# Reading a nanobody interface on a peptidase inhibitor I78 domain

The residue to notice first on this target is a glutamine on a helix. It has no charge, but its side chain can both give and take hydrogen bonds, and it is long enough for a neighbor to lie against. Around it are an acidic residue, a small greasy patch and the edge of some strands, so a binder has to satisfy several kinds of chemistry at once.

The target is peptidase inhibitor I78 from Pseudomonadota, and the sequence shown may be one domain of it. The binder is a nanobody of 115 residues. Numbering simply runs along each chain as shown, not by an antibody scheme.

Target sequence: MIRTATLMLPVALIACAPMPGPEAGVRCNADRVQALVGREAKPQVVERAKQRSGARTVRVIRPGQAVTMDFRSDRLNLDVDKVNTITAVRCG

Starting nanobody: QVQLQESGGGLVQAGGSLRLSCAASGSTLNFKFWTWYRQAPGKQREWVATMFKDGRKNYASSVEGRFTLSRDNAKNTVYLQMNSLKPEDTAVYYCNLYMGGKHYWGQGTQVTVSS

Computed backbone of the complex, before any changes:
């Protein structure tokens, strides 16, 4: 006498999702834009730098400018001097 | 106040080597960077390599591993050692110094690489 059917319940919820946004870790490549060191940071040059680096955003940093202390792997930083010449490029 | 003079260009077979020099007259104590550019006929000027005051060196991907920057502080001169030359390296090579918010240019030196 008797039946016991064990129903297998396939519901195991795994809530561990990957971080949203791009994978691979390479969102910004400053090496691709080192050619822009020495150029004036006109709007078109800044936009070209963003596109060539692969960055999502770009920030132009003037002498003495306070900037956030965060690191963003998808952000290009362009340091400029007092005459708006690009003196360094870096991701962060 | 600063004048640059390039030298060391010439004709060389593919696979050969040349060393370019860029000598500065006048003070370069406050320079920010020295840059080599090149321009082939009918093309826009192309960045080749940059040397910063702190000794960092950056190269265009087309020349990395073949070209090497060095500097002689006593002679106020930057060198571009060009190895494993290809016909695509044929161009006039220009030296640029960025200092005091200004660019200083040399007159250029011709490099011709025959196949």
């Amino acid at each position: 006498m008797i039946r016991t059917a064990t129903l297998m319940l396939p519901v195991a919820l795994i809530a561990c999702a990957p971080m949203p946004g791009p994978e691979a870790g390479v969102r910004c490549n400053a090496d691709r834009v080192q050619a822009l060191v020495g150029r004036e940071a006109k709007p078109q040059v800044v936009e070209r730098a963003k596109q060539r680096s692969g960055a999502r955003t770009v920030r132009v940093i003037r002498p003495g400018q306070a900037v956030t202390m965060d690191f963003r792997s998808d952000r290009l930083n362009l340091d400029v001097d007092k005459v708006n010449t690009i003196t360094a490029v870096r991701c962060g | 106040q600063v004048q640059l003079q390039e030298s060391g260009g010439g004709l060389v077979q593919a696979g050969g080597s040349l060393r370019l020099s860029c000598a500065a007259s006048g003070s370069t104590l406050n320079f920010k960077f020295w840059t080599w550019y090149r321009q082939a006929p009918g093309k826009q000027r192309e960045w080749v390599a940059t040397m910063f005051k702190d000794g960092r060196k950056n190269y265009a991907s087309s020349v990395e591993g073949r070209f090497t920057l060095s500097r002689d502080n006593a002679k106020n001169t930057v060198y571009l050692q060009m190895n494993s030359l290809k016909p695509e390296d044929t161009a006039v090579y220009y030296c640029n110094l960025y200092m005091g918010g200004k660019h200083y240019w040399g007159q250029g030196t011709q490099v011709t690489v025959s196949s």

Every structure and outcome here is computed, not measured: each verdict on binding is a forecast that rests on scoring a modeled interface.

The glutamine is the target's Q34. In the starting design, the binder's N58 hydrogen-bonds to it and W47 packs against it and A35. The binder's F33 covers V37, G38 and T87 of the target, and F52 also rests on V37. From CDR3, Y98 hydrogen-bonds to the target's D81 and T85, while H103 reaches the backbone of G38. In each round, mutations are made to the incumbent, the best design so far, and the result is compared with it.

## The Q34 helix and the strands beside it

What happens if N58G in CDR2 is joined with G101K in CDR3? Computed binding goes down sharply, and the starting design remains the incumbent. N58 had been hydrogen-bonding to Q34, while G101 made only slight contact with the target's D81 and V83. The model no longer places the complex reliably, so no new contacts can be read. Glycine has no side chain to offer Q34, which probably hurts, but the pair does not show how much K101 contributes.

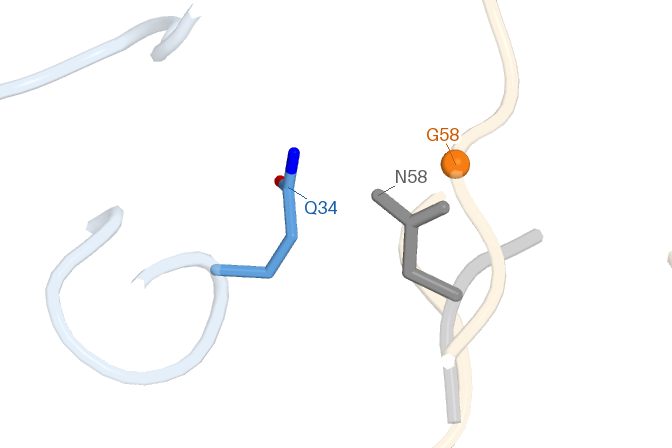
Close-up of N58G near the target's Q34, with the old side chain in gray, the new one in orange and the target's residue in blue. In every panel, a dashed line is a polar contact in that particular model; only those that persist from model to model count as bonds in the text.

How does the starting design respond to T28I + F52Y, one mutation in CDR1 and one in CDR2? Predicted affinity increases, and the double mutant becomes the incumbent. Residue 28 has no lasting contact with the target before or after. At 52, phenylalanine packs on V37, whereas tyrosine hydrogen-bonds to the backbone of T87. The added hydroxyl gives the ring a polar partner, a plausible source of the gain, though T28I is not tested separately.

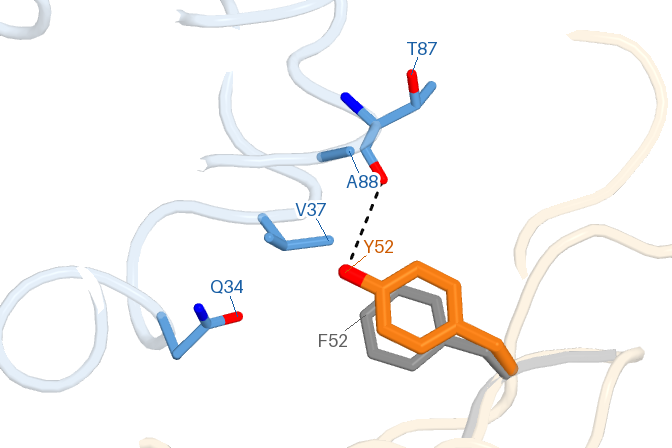
Close-up of F52Y with the target's Q34, V37, T87 and A88.

Can N58Y + G101N change how the binder meets the two acidic residues, D31 and D81? This pair is expected to enhance affinity, and it is carried forward as the incumbent. Y58 gives up the hydrogen bond to Q34 but packs on both D31 and Q34. N101 hydrogen-bonds to D81 and packs on K82 and V83, where glycine had little to offer. Elsewhere, the binder's K32 now packs on T87, and Y52 trades its bond to the T87 backbone for one to Q34. Larger side chains at both positions likely fill more of the interface, but the two contributions cannot be separated.

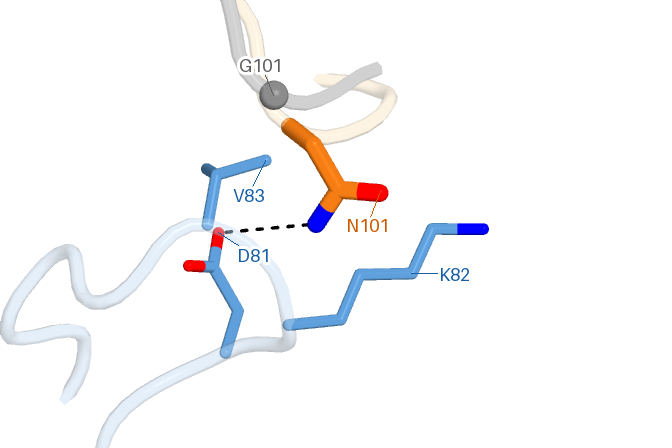
Close-up of G101N with the target's D81, K82 and V83.

## The outer positions of CDR1 and CDR2

K32 in CDR1 lies against T87, so what does K32N do? Computed binding goes up, and N32 joins the incumbent. The contacts do not explain this: lysine packs on T87, while the shorter asparagine has no lasting contact with the target. The lesson is a modest one, that a visible contact is not always a helpful one in the prediction.

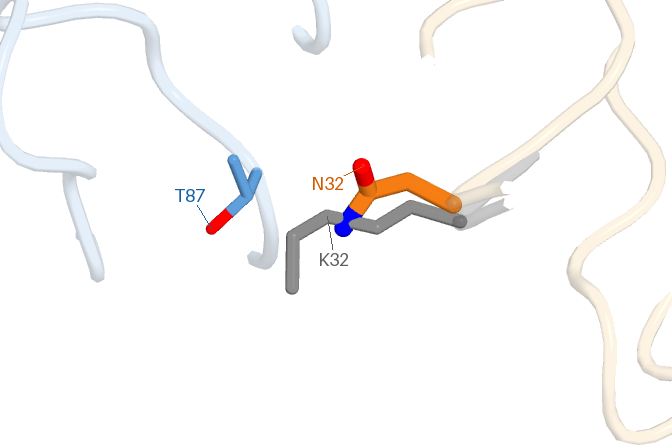
Close-up of K32N with the target's T87.

And K57T, in CDR2 just before Y58? Predicted affinity stays about the same, so the incumbent keeps its lysine. Neither K57 nor T57 holds a steady contact with the target. The swap removes a positive charge and shortens the side chain, yet the model registers little difference, which fits a position outside the working interface.

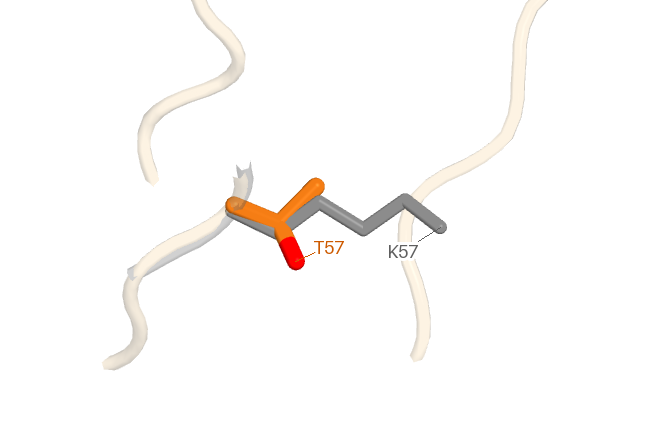
Close-up of K57T, with no target residue close enough to be drawn.

## Where CDR2 meets D31, Q34 and V37

What if asparagine returns to position 58, alongside a change in CDR3, as Y58N + M99I? The pair is expected to reduce affinity by a large margin, and the incumbent stands. N58 recovers its hydrogen bond to Q34 and still packs there, but the contact with D31 disappears. Residue 99 has no steady target contact in either form. The smaller side chain at 58 covers less of the helix, which may matter more than the regained bond, although M99I leaves some doubt.

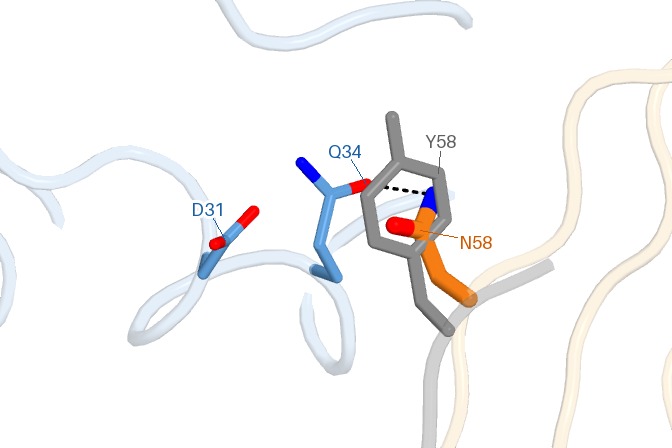
Close-up of Y58N with the target's D31 and Q34.

F33 and Y52 both touch V37, so how does the incumbent take F33N + Y52G? Computed binding falls steeply, and the change is not kept. In the incumbent, F33 packs on V37, G38 and T87, while Y52 packs on V37 and hydrogen-bonds to Q34. With the pair in place, the model finds no dependable arrangement. Both aromatic rings are gone, and a small polar side chain and a bare glycine are likely poor substitutes beside V37. Which loss weighs more remains open.

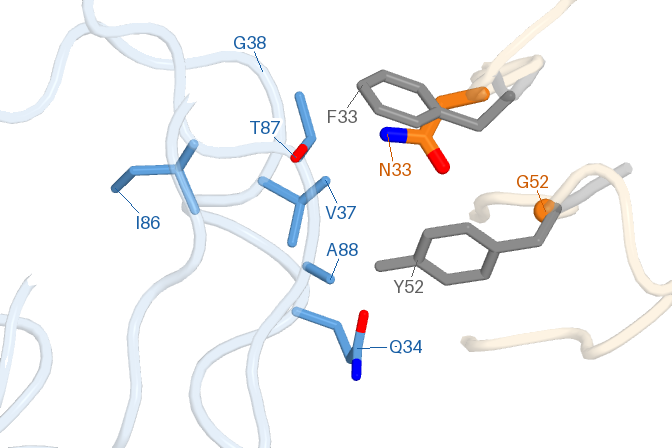
F33N and Y52G laid onto the incumbent's pose, with the target's Q34, V37, G38, I86, T87 and A88.

What does a single hydroxyl do at position 52, if Y52F removes it and leaves the ring? Predicted affinity decreases strongly, and Y52 stays in the incumbent. Tyrosine there hydrogen-bonds to Q34 and packs on V37. Phenylalanine could still offer a ring to V37, but it cannot make the side-chain hydrogen bond, and the modeled complex loses its reliable placement. Since this is the only mutation, the hydroxyl itself appears to matter in this setting.

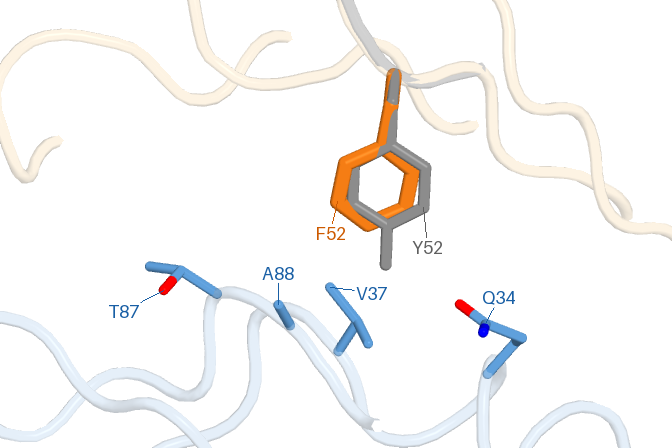
Y52F laid onto the incumbent's pose, with the target's Q34, V37, T87 and A88.

D31 is acidic, so could a basic residue suit it, as in Y58R + N101V? The pair is expected to reduce affinity, and the incumbent is unchanged. R58 does form a salt bridge with D31 and still packs on Q34. Across the interface, V101 keeps its packing on K82 and V83 but loses the hydrogen bond to D81, because valine's side chain is nonpolar. That loss may contribute, but the pair does not reveal the share of either mutation.

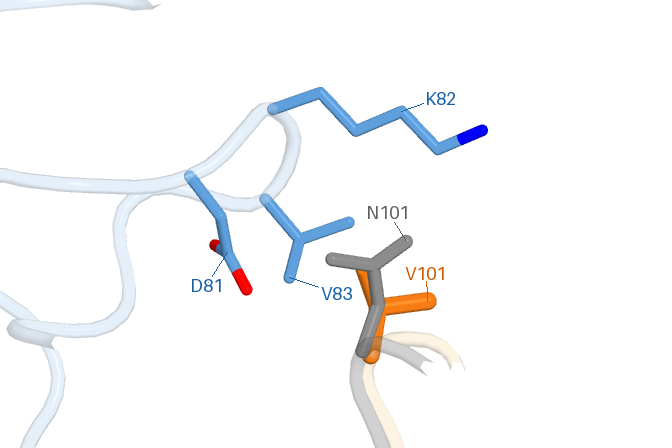
Close-up of N101V with the target's D81, K82 and V83.

Can other side chains of useful length serve beside V37, as in F33L + Y52Q? Computed binding drops a long way, and neither mutation is adopted. L33 still packs on V37 and T87 but no longer on G38, and Q52 makes only passing contact with Q34, T87 and A88. The binder also shifts, and Y58 loses D31 while Y98 and N101 lose their contacts with D81. Losing two aromatic rings probably loosens this area, with effects reaching CDR3, though the two mutations cannot be told apart.

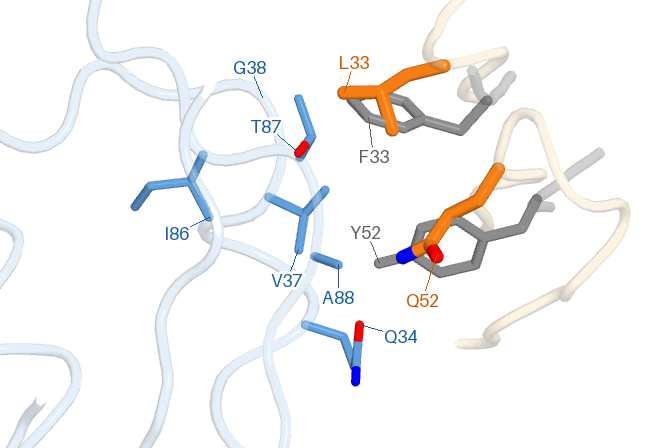
Close-up of F33L and Y52Q with the target's Q34, V37, G38, I86, T87 and A88.

## Position 58 on the helix face

Is bulk without an aromatic ring or a hydroxyl enough at 58, as in Y58L? Predicted affinity falls by a large margin, and Y58 remains. Leucine packs on Q34 but not on D31. Nearby, Y52 swaps its hydrogen bond to Q34 for one to the backbone of T87 and loses its packing on V37. A purely greasy side chain is likely a poor match for a surface made of an acid and a polar amide.

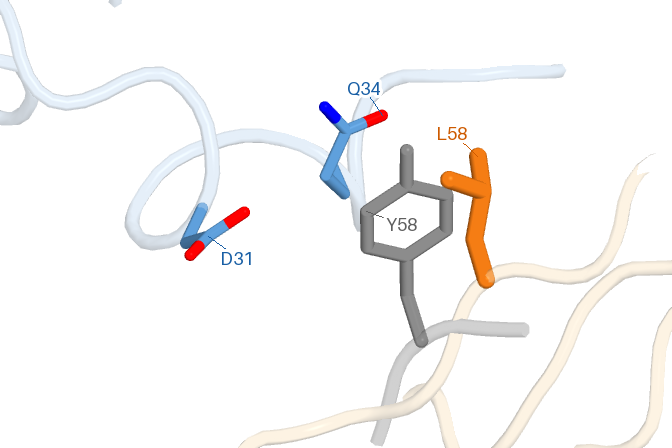
Close-up of Y58L with the target's D31 and Q34.

How does the same position take proline, in Y58P? The mutation is expected to reduce affinity greatly, so the incumbent holds. P58 still packs on Q34, but the contact with D31 is gone. The whole binder settles differently, and F33 loses its packing on T87. Proline is smaller than tyrosine and has no polar group on its side chain, so it probably covers this face less well.

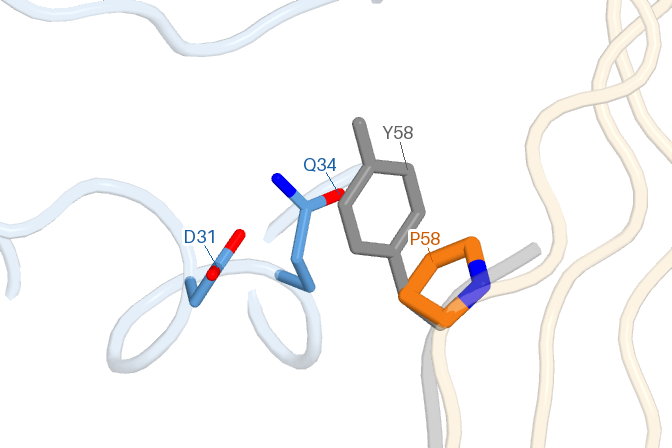
Close-up of Y58P with the target's D31 and Q34.

What does arginine do at 58 when nothing else changes, in Y58R? Computed binding goes down heavily, and the mutation is set aside. Here R58 packs on Q34 but makes no contact with D31, and the binder's placement shifts. Beside V101, the same arginine forms a salt bridge with D31, and the predicted loss is smaller. Opposite charge therefore seems an unreliable replacement for tyrosine's contact with both helix residues.

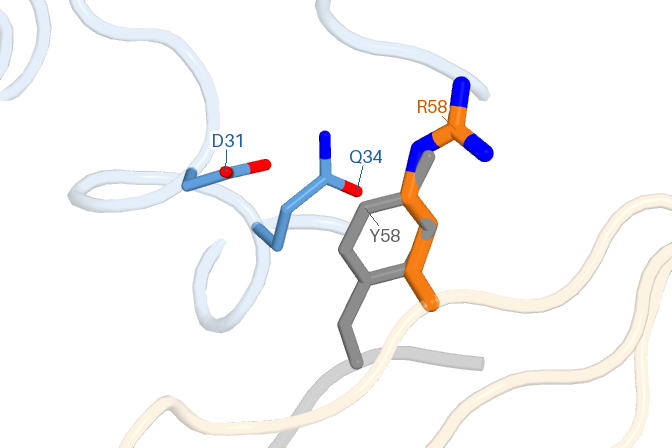
Close-up of Y58R with the target's D31 and Q34.

Would a slimmer positive side chain behave differently, in Y58K? Predicted affinity decreases strongly, and tyrosine keeps its place. Y58 packs on D31 and Q34, but with lysine the model cannot settle on a trustworthy complex, so no replacement contacts can be described. Lysine carries a charge opposite to that of D31 but lacks an aromatic ring, and the charge alone is apparently not enough.

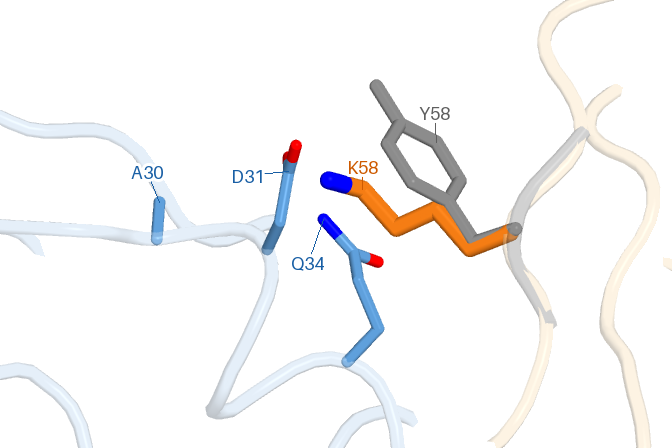
Y58K laid onto the incumbent's pose, with the target's A30, D31 and Q34.

What if lysine sits at both CDR2 positions, in Y52K + Y58K? The double mutant is expected to bind far more weakly than the incumbent, which is retained. The original tyrosines hold Q34, V37 and D31 between them, while the modeled replacement has no dependable placement. Y58K is enough to cause a large predicted drop by itself, so this pair says little about K52. Its charge is probably unhelpful beside greasy V37, but that remains an inference.

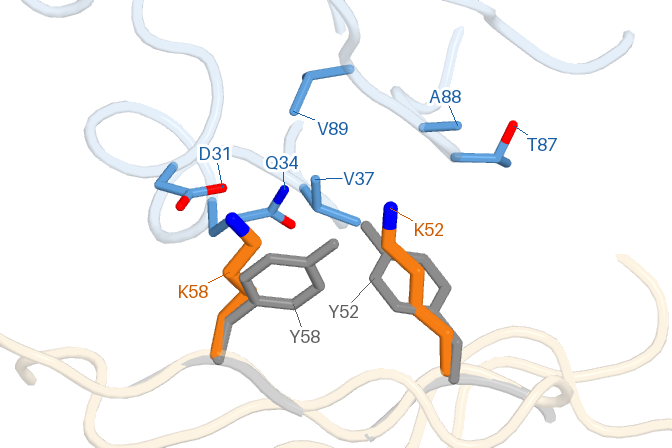
Y52K and Y58K laid onto the incumbent's pose, with the target's D31, Q34, V37, T87, A88 and V89.

## CDR1 and CDR3 against the loops and strands

How much depends on the ring at position 33, if F33P replaces it? Computed binding falls sharply, and F33 is kept. Phenylalanine packs on V37, G38 and T87, joining a loop to a strand. With proline, no reliable complex emerges. Proline is smaller and not aromatic, so it likely cannot cover the same three residues, and here no second mutation clouds the reading.

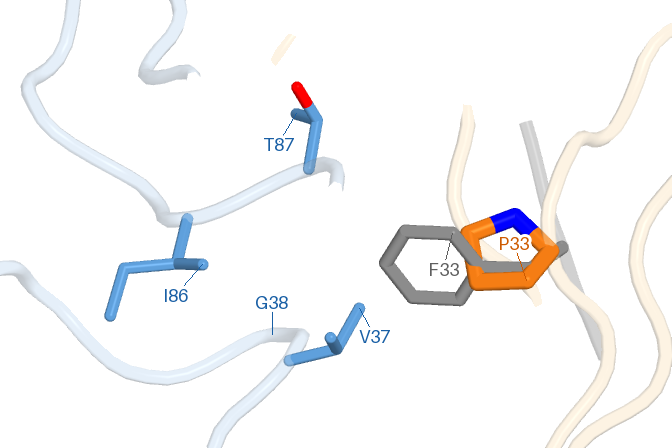
F33P laid onto the incumbent's pose, with the target's V37, G38, I86 and T87.

What becomes of the D81 side when CDR3 takes Y98F + N101S? Predicted affinity drops by a large margin, and the incumbent is left as it was. Y98 hydrogen-bonds to D81 and T85 and packs on D81, T85 and T87. N101 adds a hydrogen bond to D81 and packs on K82 and V83. The new pair has no dependable modeled placement. Phenylalanine lacks the hydroxyl needed for those side-chain bonds, which probably hurts, but the part played by the shorter serine is not isolated.

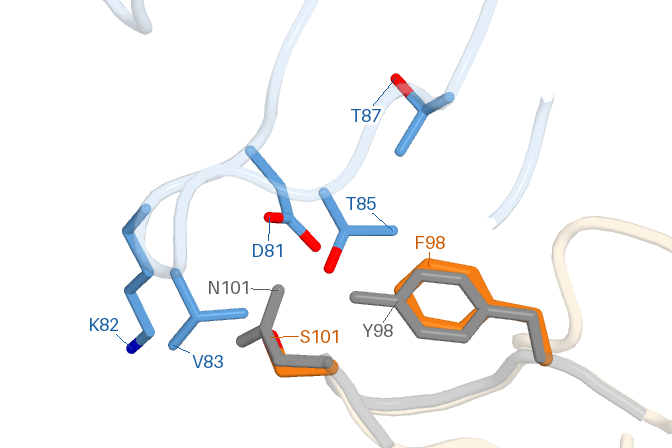
Y98F and N101S laid onto the incumbent's pose, with the target's D81, K82, V83, T85 and T87.

With the rounds complete, the overall best is the incumbent that took shape with K32N. It carries T28I, K32N, F52Y, N58Y and G101N, and its predicted affinity is far above that of the starting design.

Best design: QVQLQESGGGLVQAGGSLRLSCAASGSILNFNFWTWYRQAPGKQREWVATMYKDGRKYYASSVEGRFTLSRDNAKNTVYLQMNSLKPEDTAVYYCNLYMGNKHYWGQGTQVTVSS

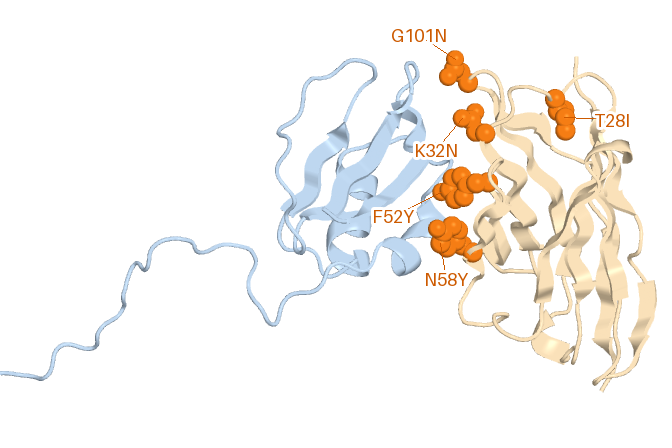
The whole final complex, with the target in pale blue, the binder in pale orange and the side chains that differ from the start shown as orange spheres.

## What this target wants from a binder

The predictions favor a tyrosine at binder position 58, lying across D31 and Q34. In the improved design, leucine, proline, arginine and lysine each fall well short on their own, and asparagine does so alongside M99I. Neither a positive charge nor a hydrogen bond to Q34 makes up for the missing tyrosine.

Position 52 also favors tyrosine, with a ring for V37 and a hydroxyl for Q34. Removing only the hydroxyl is predicted to be costly. Glycine, glutamine and lysine also fare badly there, but only in pairs.

Position 33 calls for a broad aromatic side chain over V37, G38 and T87. Proline fails alone in the predictions, while asparagine and leucine fail in company.

On the D81 side, the favored pattern is tyrosine at 98 and asparagine at 101, polar groups that can hydrogen-bond to the acid while also packing on their neighbors. The evidence is softer here, because every mutation at these two positions came with another. W47 and H103 keep their contacts with the helix and the G38 loop and were never varied, so keeping them is the cautious choice.

At the edges, asparagine is preferred to lysine at 32 for reasons the contacts do not show, and 57 accepts lysine or threonine about equally. The value of isoleucine at 28 is unresolved. What to avoid is clearer: small, flexible or purely greasy replacements for the central aromatics, and reliance on charge alone to hold D31.